The target is a DUF4189 domain-containing protein from Alphaproteobacteria.

Target sequence: MVLFVLGAGMGAWSQPAPAQQRWAAIDPNSEGSSPVVWGATEEEARQRAVEACKRLSKTCANGPASTNDMKEVFAVMCCTQPRPGCAISAAASRRDALKNVQEMFADAGYKDCSARHYMSAATGKRQ

Starting nanobody, numbered sequentially along the chain: QVQLQESGGGLVQPGGSLRLSCAASGDTSDIYTMGWYRQAPGHQRELVAVKSRRGLAYYTESVKGRFTISRDNARKMVYLQMNSLKPEDTAVYYCNANEAGPGIAVPGAKDYWGQGTQVTVSS

In silico complex, binder last:
């Protein structure tokens, strides 16, 4: 996609500079509905992720998933046993992101888990 | 009913090391995760490192390779070895114990916090 600066309609516009050193982050909530946010540093993105979660929910993990690779995806998984819980992890593929979050839940002893959705680190859109 | 007691904070030069300790007391049977958060002036409290009862550790990216979390479940202790300290590591460090796994949002999971210990890295 070509980004046009100032709305000028020149077809020879250079590509925008790539997003550099940007971090994407998302803090899980128990509803599985947290948004992806971004920051210039990992710390900024994670802080903004926690803030965004708190505006939507009383039950945030306060432990955001984050990545500086905009090609990655976040997988959202929720489990029901021994009690309801949701978590998120990132990886280069949906399969690997889901595997990562499944391992988090297995380590914690949660069962009866299902993937909820996936979100692009670059855009925050569900896939 | 978990109480957390921190120790080991202090002043150190850049490049130096500190080891934080946290002792848990009370009924820890439902505690899954223990770890460390930090809060610098003008920032929100952020996760630094956590370790599950089963040994899974997570570190925030800015401390990977420099900090090491360890946990002794029998003694109800968690430690943070902090090496190659930078001025950016200056913060109050809080011990945390939690009934949820690291990064898992669980309605009603209890959180326990220590009083905090100051770490200052100053040239």
């Amino acid at each position: 996609m070509v980004l046009f600066v100032l709305g000028a309609g020149m077809g020879a516009w250079s590509q925008p500079a790539p997003a550099q050193q940007r971090w994407a982050a998302i803090d899980p909530n128990s509803e599985g509905s947290s948004p992806v946010v971004w920051g210039a540093t990992e710390e900024e993105a994670r802080q903004r992720a926690v803030e965004a979660c708190k505006r939507l929910s009383k039950t945030c993990a306060n432990g955001p998933a984050s990545t500086n690779d905009m090609k990655e995806v976040f997988a959202v998984m929720c489990c029901t046993q021994p009690r309801p819980g949701c978590a998120i992890s990132a990886a280069a593929s949906r399969r690997d992101a889901l595997k990562n979050v499944q391992e988090m839940f297995a380590d914690a002893g949660y069962k009866d888990c299902s993937a909820r959705h996936y979100m692009s680190a670059a855009t925050g859109k569900r896939q | 009913q978990v109480q957390l007691q921190e120790s080991g904070g202090g002043l150190v030069q850049p490049g130096g090391s500190l080891r934080l300790s946290c002792a848990a007391s009370g009924d820890t049977s439902d505690i899954y995760t223990m770890g460390w958060y930090r809060q610098a002036p003008g920032h929100q409290r952020e996760l630094v490192a956590v370790k599950s009862r089963r040994g899974l550790a997570y570190y925030t990216e800015s401390v990977k390779g420099r900090f090491t979390i360890s946990r002794d479940n029998a003694r109800k202790m968690v430690y943070l070895q902090m090496n190659s300290l930078k001025p950016e590591d200056t913060a109050v460090y809080y011990c945390n114990a939690n009934e949820a796994g690291p990064g898992i949002a669980v309605p009603g999971a209890k959180d326990y916090w220590g009083q905090g210990t100051q770490v200052t890295v100053s040239s």

All structures and outcomes described here are computed predictions, and none has been tested by experiment.

The first candidate carries Y58S, in CDR2, and its predicted binding is unchanged. The binder's Tyr58 forms a hydrogen bond with target Arg46, whereas the much shorter serine makes no lasting contact. A bond from binder Tyr37 to the backbone of target Asn62 also disappears. Neither interaction seems decisive in this setting, and the starting design remains the parent sequence.

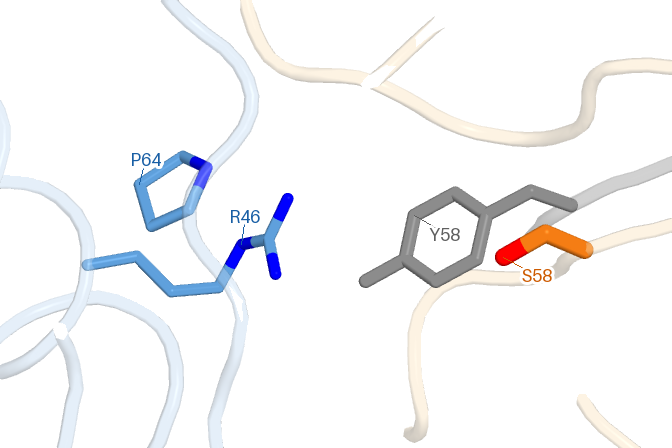
Y58S near target Arg46 and Pro64, with the old side chain in gray, the new one in orange and target residues in blue. Here and below, any dashes link polar atoms that lie close in one sampled model; a bond that most other predictions lack is treated as absent in the text.

With R54K, also in CDR2, predicted affinity stays about level. Binder Arg54 rests against target Asp107 and donates a hydrogen bond to the backbone of target Ala106. Lysine gives up that bond but retains the positive charge and the contact with the aspartate, which may be all the position needs. The mutation is not kept.

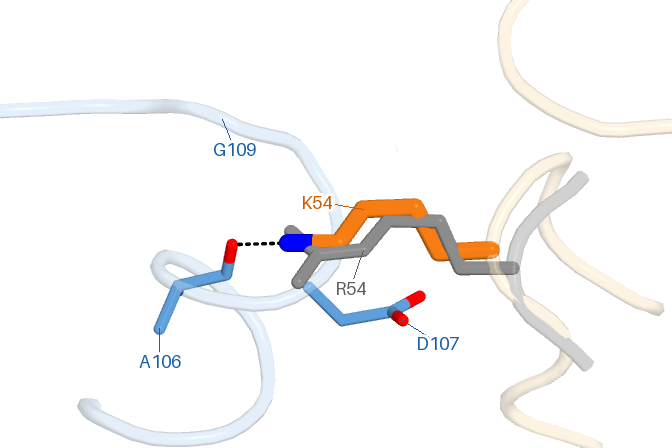
R54K beside target Ala106, Asp107 and Gly109.

The CDR2 mutation L56I performs much like the parent sequence in silico. Leucine and isoleucine both lie against target Asp107, so moving the branch point preserves the local contact. In the binder's framework, Tyr37 and Glu61 lose hydrogen bonds to target Asn62 and Glu42, respectively, and Gln44 loses its packing with target Glu51, all without evident cost. Leucine stays.

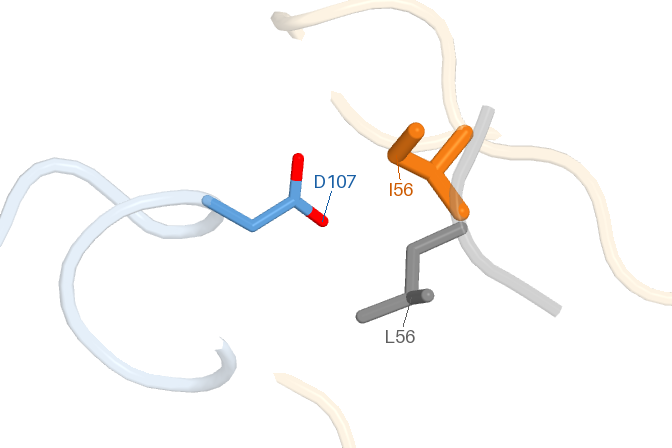
L56I next to target Asp107.

Placing arginine at the same site, L56R, leaves predicted binding essentially unchanged. Like leucine, it leans on target Asp107. A positive side chain beside a carboxylate might be expected to help, but no salt bridge appears in the model, and the parent sequence is retained.

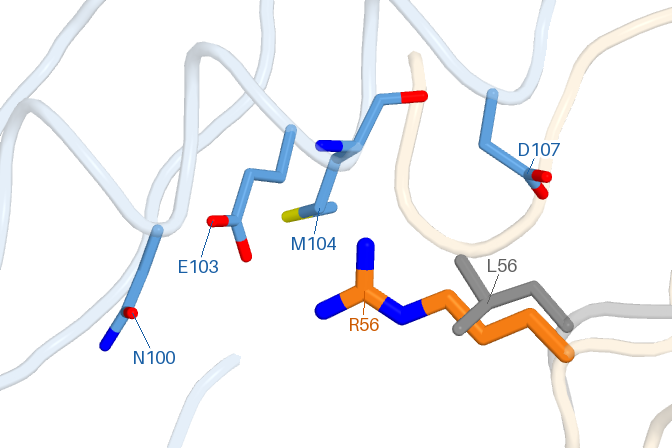
L56R with target Asn100, Glu103, Met104 and Asp107.

The next candidate carries Y32N, in CDR1, and predicted affinity rises sharply. Binder Tyr32 lies across Asp107 and Ala108 at the end of a target helix, hydrogen bonding to the backbone of both and to the aspartate side chain. Asparagine keeps only the packing and backbone bond with Ala108. Lost contacts do not in themselves explain a gain. One possibility is that the aromatic ring fits awkwardly against the helix end, while a compact amide reaches the backbone with less strain. Y32N enters the parent sequence.

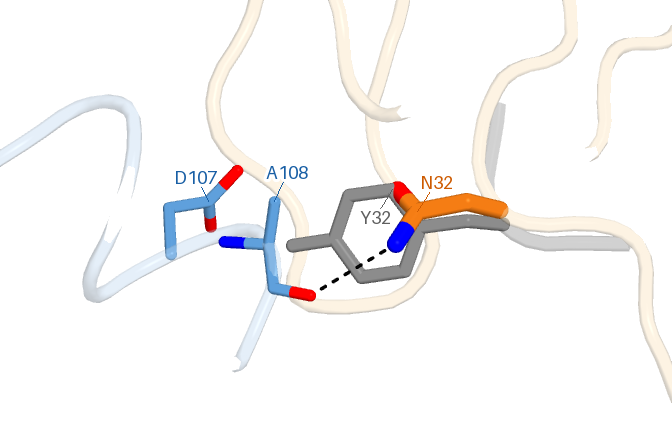
Y32N beside target Asp107 and Ala108.

When G103I is added in CDR3, the modelled interface improves. Binder Gly103 only grazes the target, near Pro28, Ala61, Gly63, Cys86, Ala87 and Met104. Isoleucine settles against target Gly63 and Met104, plausibly covering nonpolar surface that glycine leaves open, and its branched side chain may also steady the loop. Elsewhere, binder His43 gains packing with target Glu43 and binder Ala105 with target Thr59, although binder Asn32 loses its bond to the target backbone. The mutation is carried forward with Y32N.

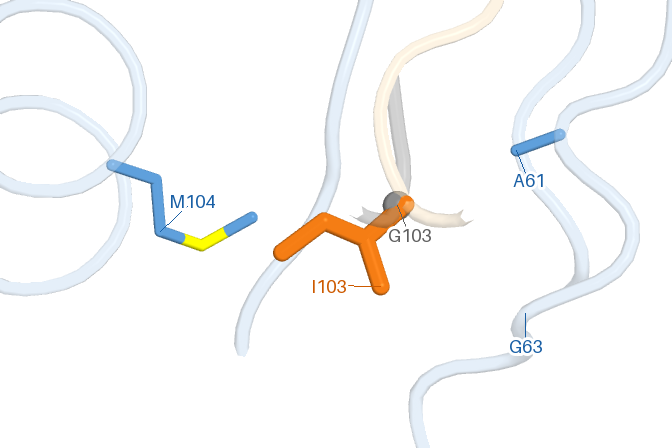
G103I among target Ala61, Gly63 and Met104.

R54K is tried again on this new background, and predicted binding is unchanged. Here both arginine and lysine simply lie against target Asp107. The two long, positive side chains appear interchangeable at this CDR2 site, and the parent sequence keeps arginine.

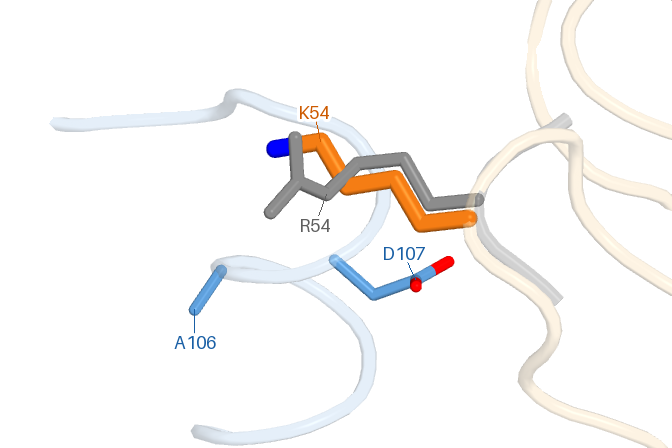
R54K with target Ala106 and Asp107.

The CDR3 mutation P102N makes predicted affinity fall steeply. Binder Pro102 only brushes target Ala61, and asparagine makes similarly faint contact with target Ala61, Asn62 and Gly63. The losses occur at other binder residues: Leu56 parts from target Met104, Ile103 from target Gly63, and Ala105 from target Thr59. Because its ring restricts the backbone, proline may serve mainly to hold the loop in a shape that positions its neighbors. The candidate is set aside.

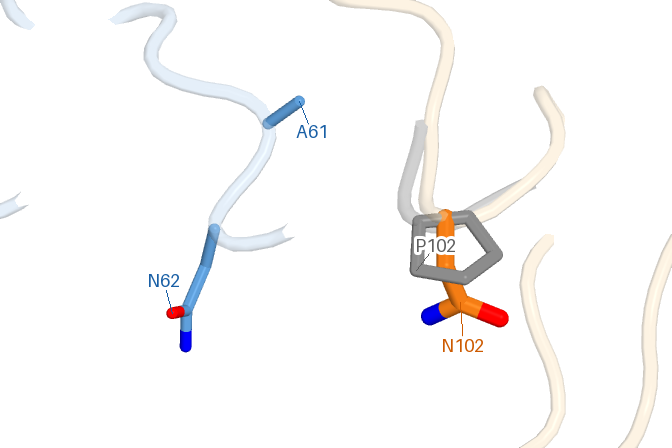
P102N near target Ala61 and Asn62.

A candidate with phenylalanine there, P102F, underperforms in silico by a wide margin. The aromatic ring reaches target Met104, a contact proline does not make. However, binder Ala105 loses its packing with target Thr59 and Cys60, and binder His43 loses a hydrogen bond to target Glu43. A polar and a hydrophobic replacement thus both disturb Ala105, which supports a structural role for the proline. Pro102 remains.

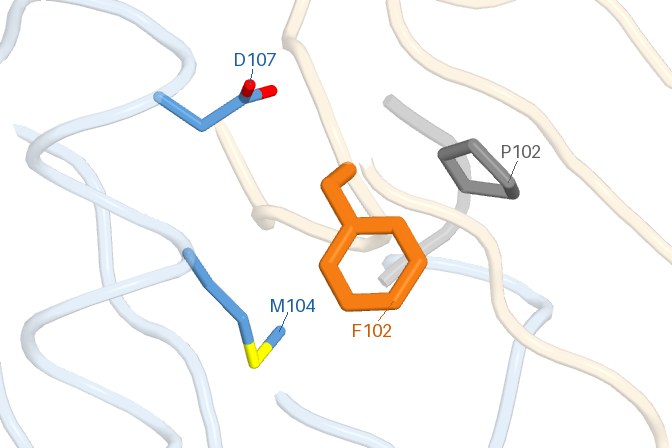
P102F near target Met104 and Asp107, with the old binder superimposed on the new pose.

With S52Q, in CDR2, the modelled interface deteriorates markedly. The short hydroxyl side chain of binder Ser52 hydrogen bonds to target Asp107. Glutamine instead lies against that aspartate and bonds to the backbone of target Met104. Meanwhile binder Leu56 and Ile103 lose their packing with target Met104 and Gly63, respectively, and the backbone of binder Gln44 loses a bond to target Gln47. The longer side chain probably needs more room than the site offers and displaces the surrounding surface. Serine is kept.

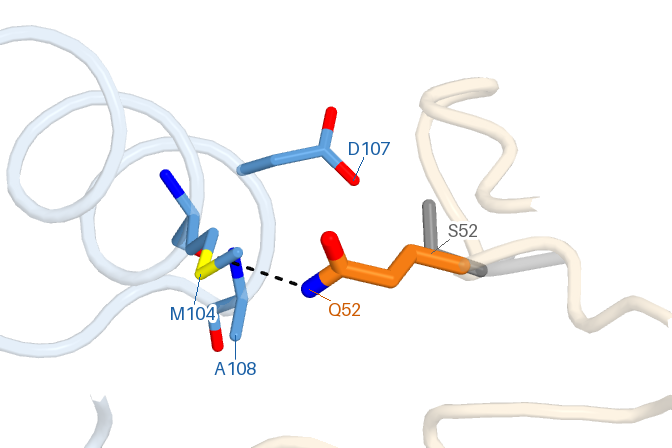
S52Q beside target Met104, Asp107 and Ala108.

V106I adds a single methylene group to CDR3, and predicted binding is greatly reduced. Valine and isoleucine both sit against target Arg83 and Tyr110, so the immediate partners do not account for the difference. The adjacent binder Ala105, however, loses contact with target Thr59 and Cys60. This suggests a fit so close that even a conservative enlargement shifts the loop, and the parent sequence retains valine.

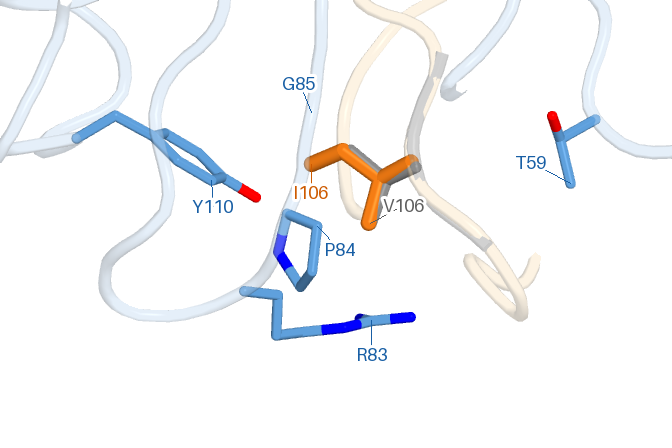
V106I with target Thr59, Arg83, Pro84, Gly85 and Tyr110.

For the neighboring CDR3 mutation A105Y, predicted affinity falls far below that of the parent sequence. Binder Ala105 nestles among target Pro28, Asn29, Thr59, Cys60 and Ala61, while its backbone hydrogen bonds to that of target Cys86. With tyrosine, the binder cannot be placed reliably on the target, so no new contacts can be described. A recess suited to a methyl group is probably too small for a phenol ring. The mutation is dropped.

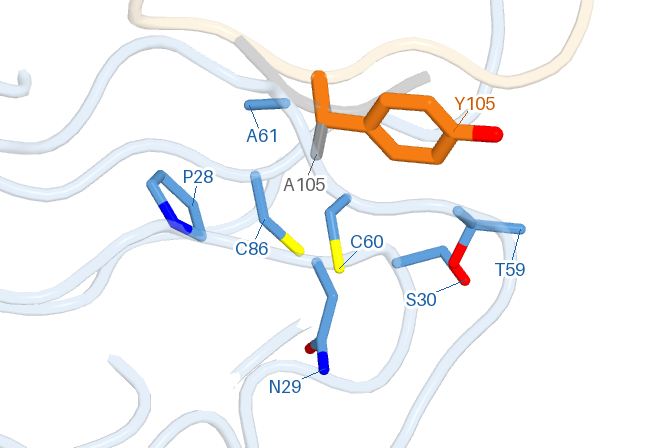
A105Y with target Pro28, Asn29, Ser30, Thr59, Cys60, Ala61 and Cys86.

Further along CDR3, G108R underperforms in silico. Binder Gly108 has only marginal contact with target Arg83, and arginine merely skims target Thr59 and Arg83. Binder Glu61 gains packing with target Glu42, but binder Ala105 separates from target Thr59. The cost may come from bringing a positive charge near Arg83 or from losing glycine's backbone freedom; the contacts do not distinguish the two. Glycine stays.

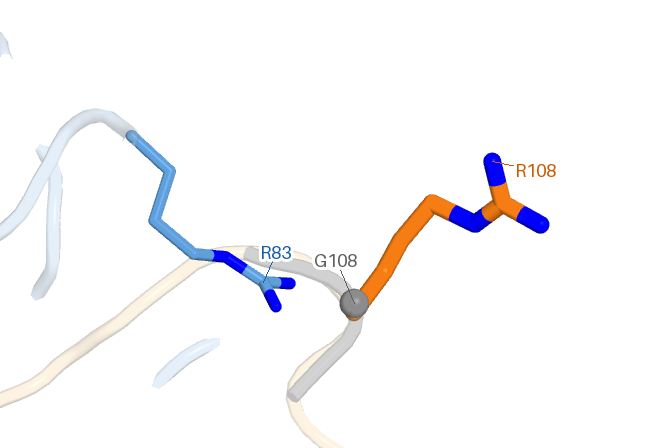
G108R near target Arg83.

The candidate with A105T, in CDR3, shows a large reduction in predicted binding. Threonine keeps the backbone bond to target Cys86 and the packing with target Pro28, Asn29 and Thr59, and adds hydrogen bonds to the backbone of target Pro28 and Ala61. Yet alanine's packing with target Cys60 and Ala61 is gone. Binder Ile104 also leaves target Gly85, and binder Tyr37 and Ser62 lose hydrogen bonds to target Asn62 and Glu42, respectively. Taken with the tyrosine result, this points to a size limit that added polar bonds cannot offset. Alanine is retained.

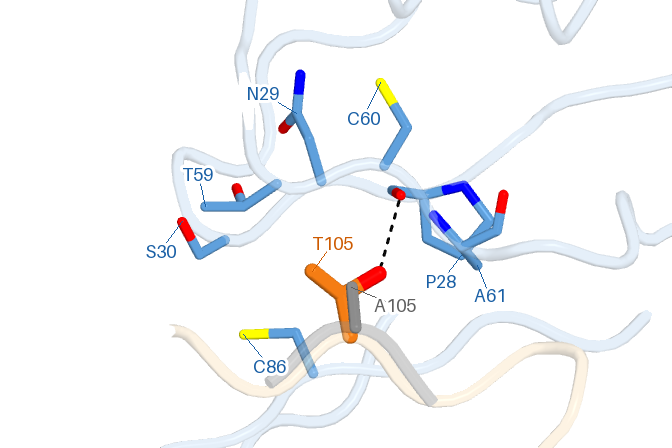
A105T among target Pro28, Asn29, Ser30, Thr59, Cys60, Ala61 and Cys86.

Back in CDR2, L56K raises predicted affinity. In the current parent sequence, binder Leu56 touches target Met104 and Asp107, and lysine keeps only the latter contact. Elsewhere, binder Asn32 recovers its bond to the backbone of target Ala108, and the backbone of binder Gly101 gains one to target Tyr110. A flexible cation is a reasonable neighbor for aspartate, but charge alone is a doubtful explanation, since no salt bridge appears and arginine was neutral in effect on the starting background. The benefit may depend on lysine's slimmer shape or on the mutations adopted since. L56K joins the parent sequence.

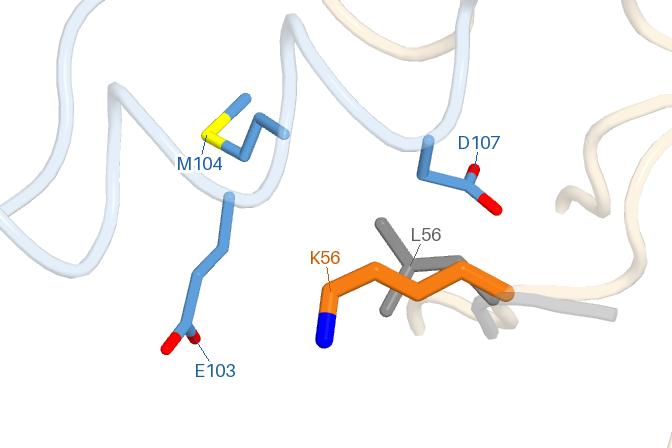
L56K beside target Glu103, Met104 and Asp107.

With N98Q, near the base of CDR3, predicted binding is about the same. Neither amide side chain holds a persistent contact with the target. In the binder's framework, Gln44 gains a bond to the backbone of target Gln47 and Glu61 gains packing with target Glu42, while His43 loses packing with target Glu43. These shifts bring no clear net benefit, and asparagine is kept.

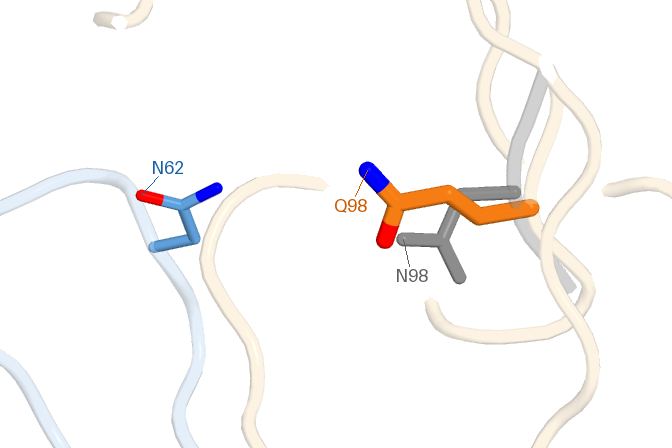
N98Q near target Asn62.

The best design overall combines Y32N, G103I and L56K. It far outperforms the starting nanobody in silico, and its interface is predicted with confidence.

Final sequence: QVQLQESGGGLVQPGGSLRLSCAASGDTSDINTMGWYRQAPGHQRELVAVKSRRGKAYYTESVKGRFTISRDNARKMVYLQMNSLKPEDTAVYYCNANEAGPIIAVPGAKDYWGQGTQVTVSS

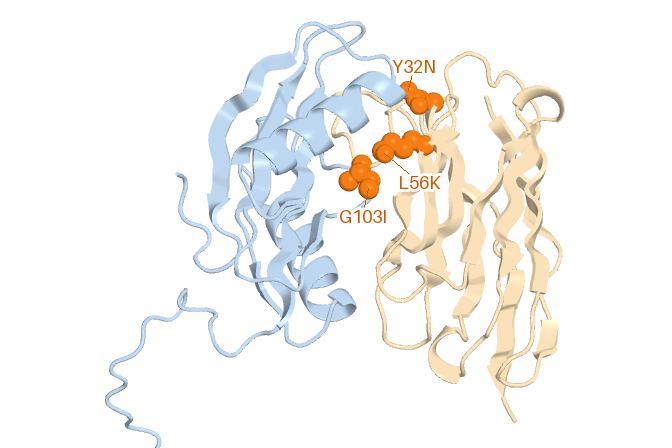
The whole final complex, with the target in pale blue, the binder in pale orange and the side chains changed by Y32N, L56K and G103I as orange spheres.

Against this target, the predictions favor a closely fitted, largely nonpolar CDR3. Binder Ile103 covers target Gly63, Ile104 meets target Gly85, Phe105 and Tyr110, and Val106 lies against target Arg83 and Tyr110. Binder Ala105 fills a small recess and pairs with the backbone of target Cys86. Target Arg83 is further held by a salt bridge from binder Glu99 and by the backbone of binder Pro107 and Gly108. Proline at binder position 102 and glycine at 108 are preferred to the replacements tried, possibly for the loop shape they allow.

Around target Asp107 and Ala108, the predictions favor compact polar side chains at binder positions 32 and 52, namely asparagine and serine, with lysine at 56 and either arginine or lysine at 54. Binder positions 58 and 98 tolerate the mutations tried. Framework residues, including Tyr37, His43, Gln44 and Glu61, extend the interface, although their side chain preferences are untested.

The changes to avoid in the binder are added bulk at 52, 105 or 106, replacement of Pro102, and arginine at 108. In these models, a new hydrogen bond or hydrophobic contact does not compensate for unseating the CDR3 loop.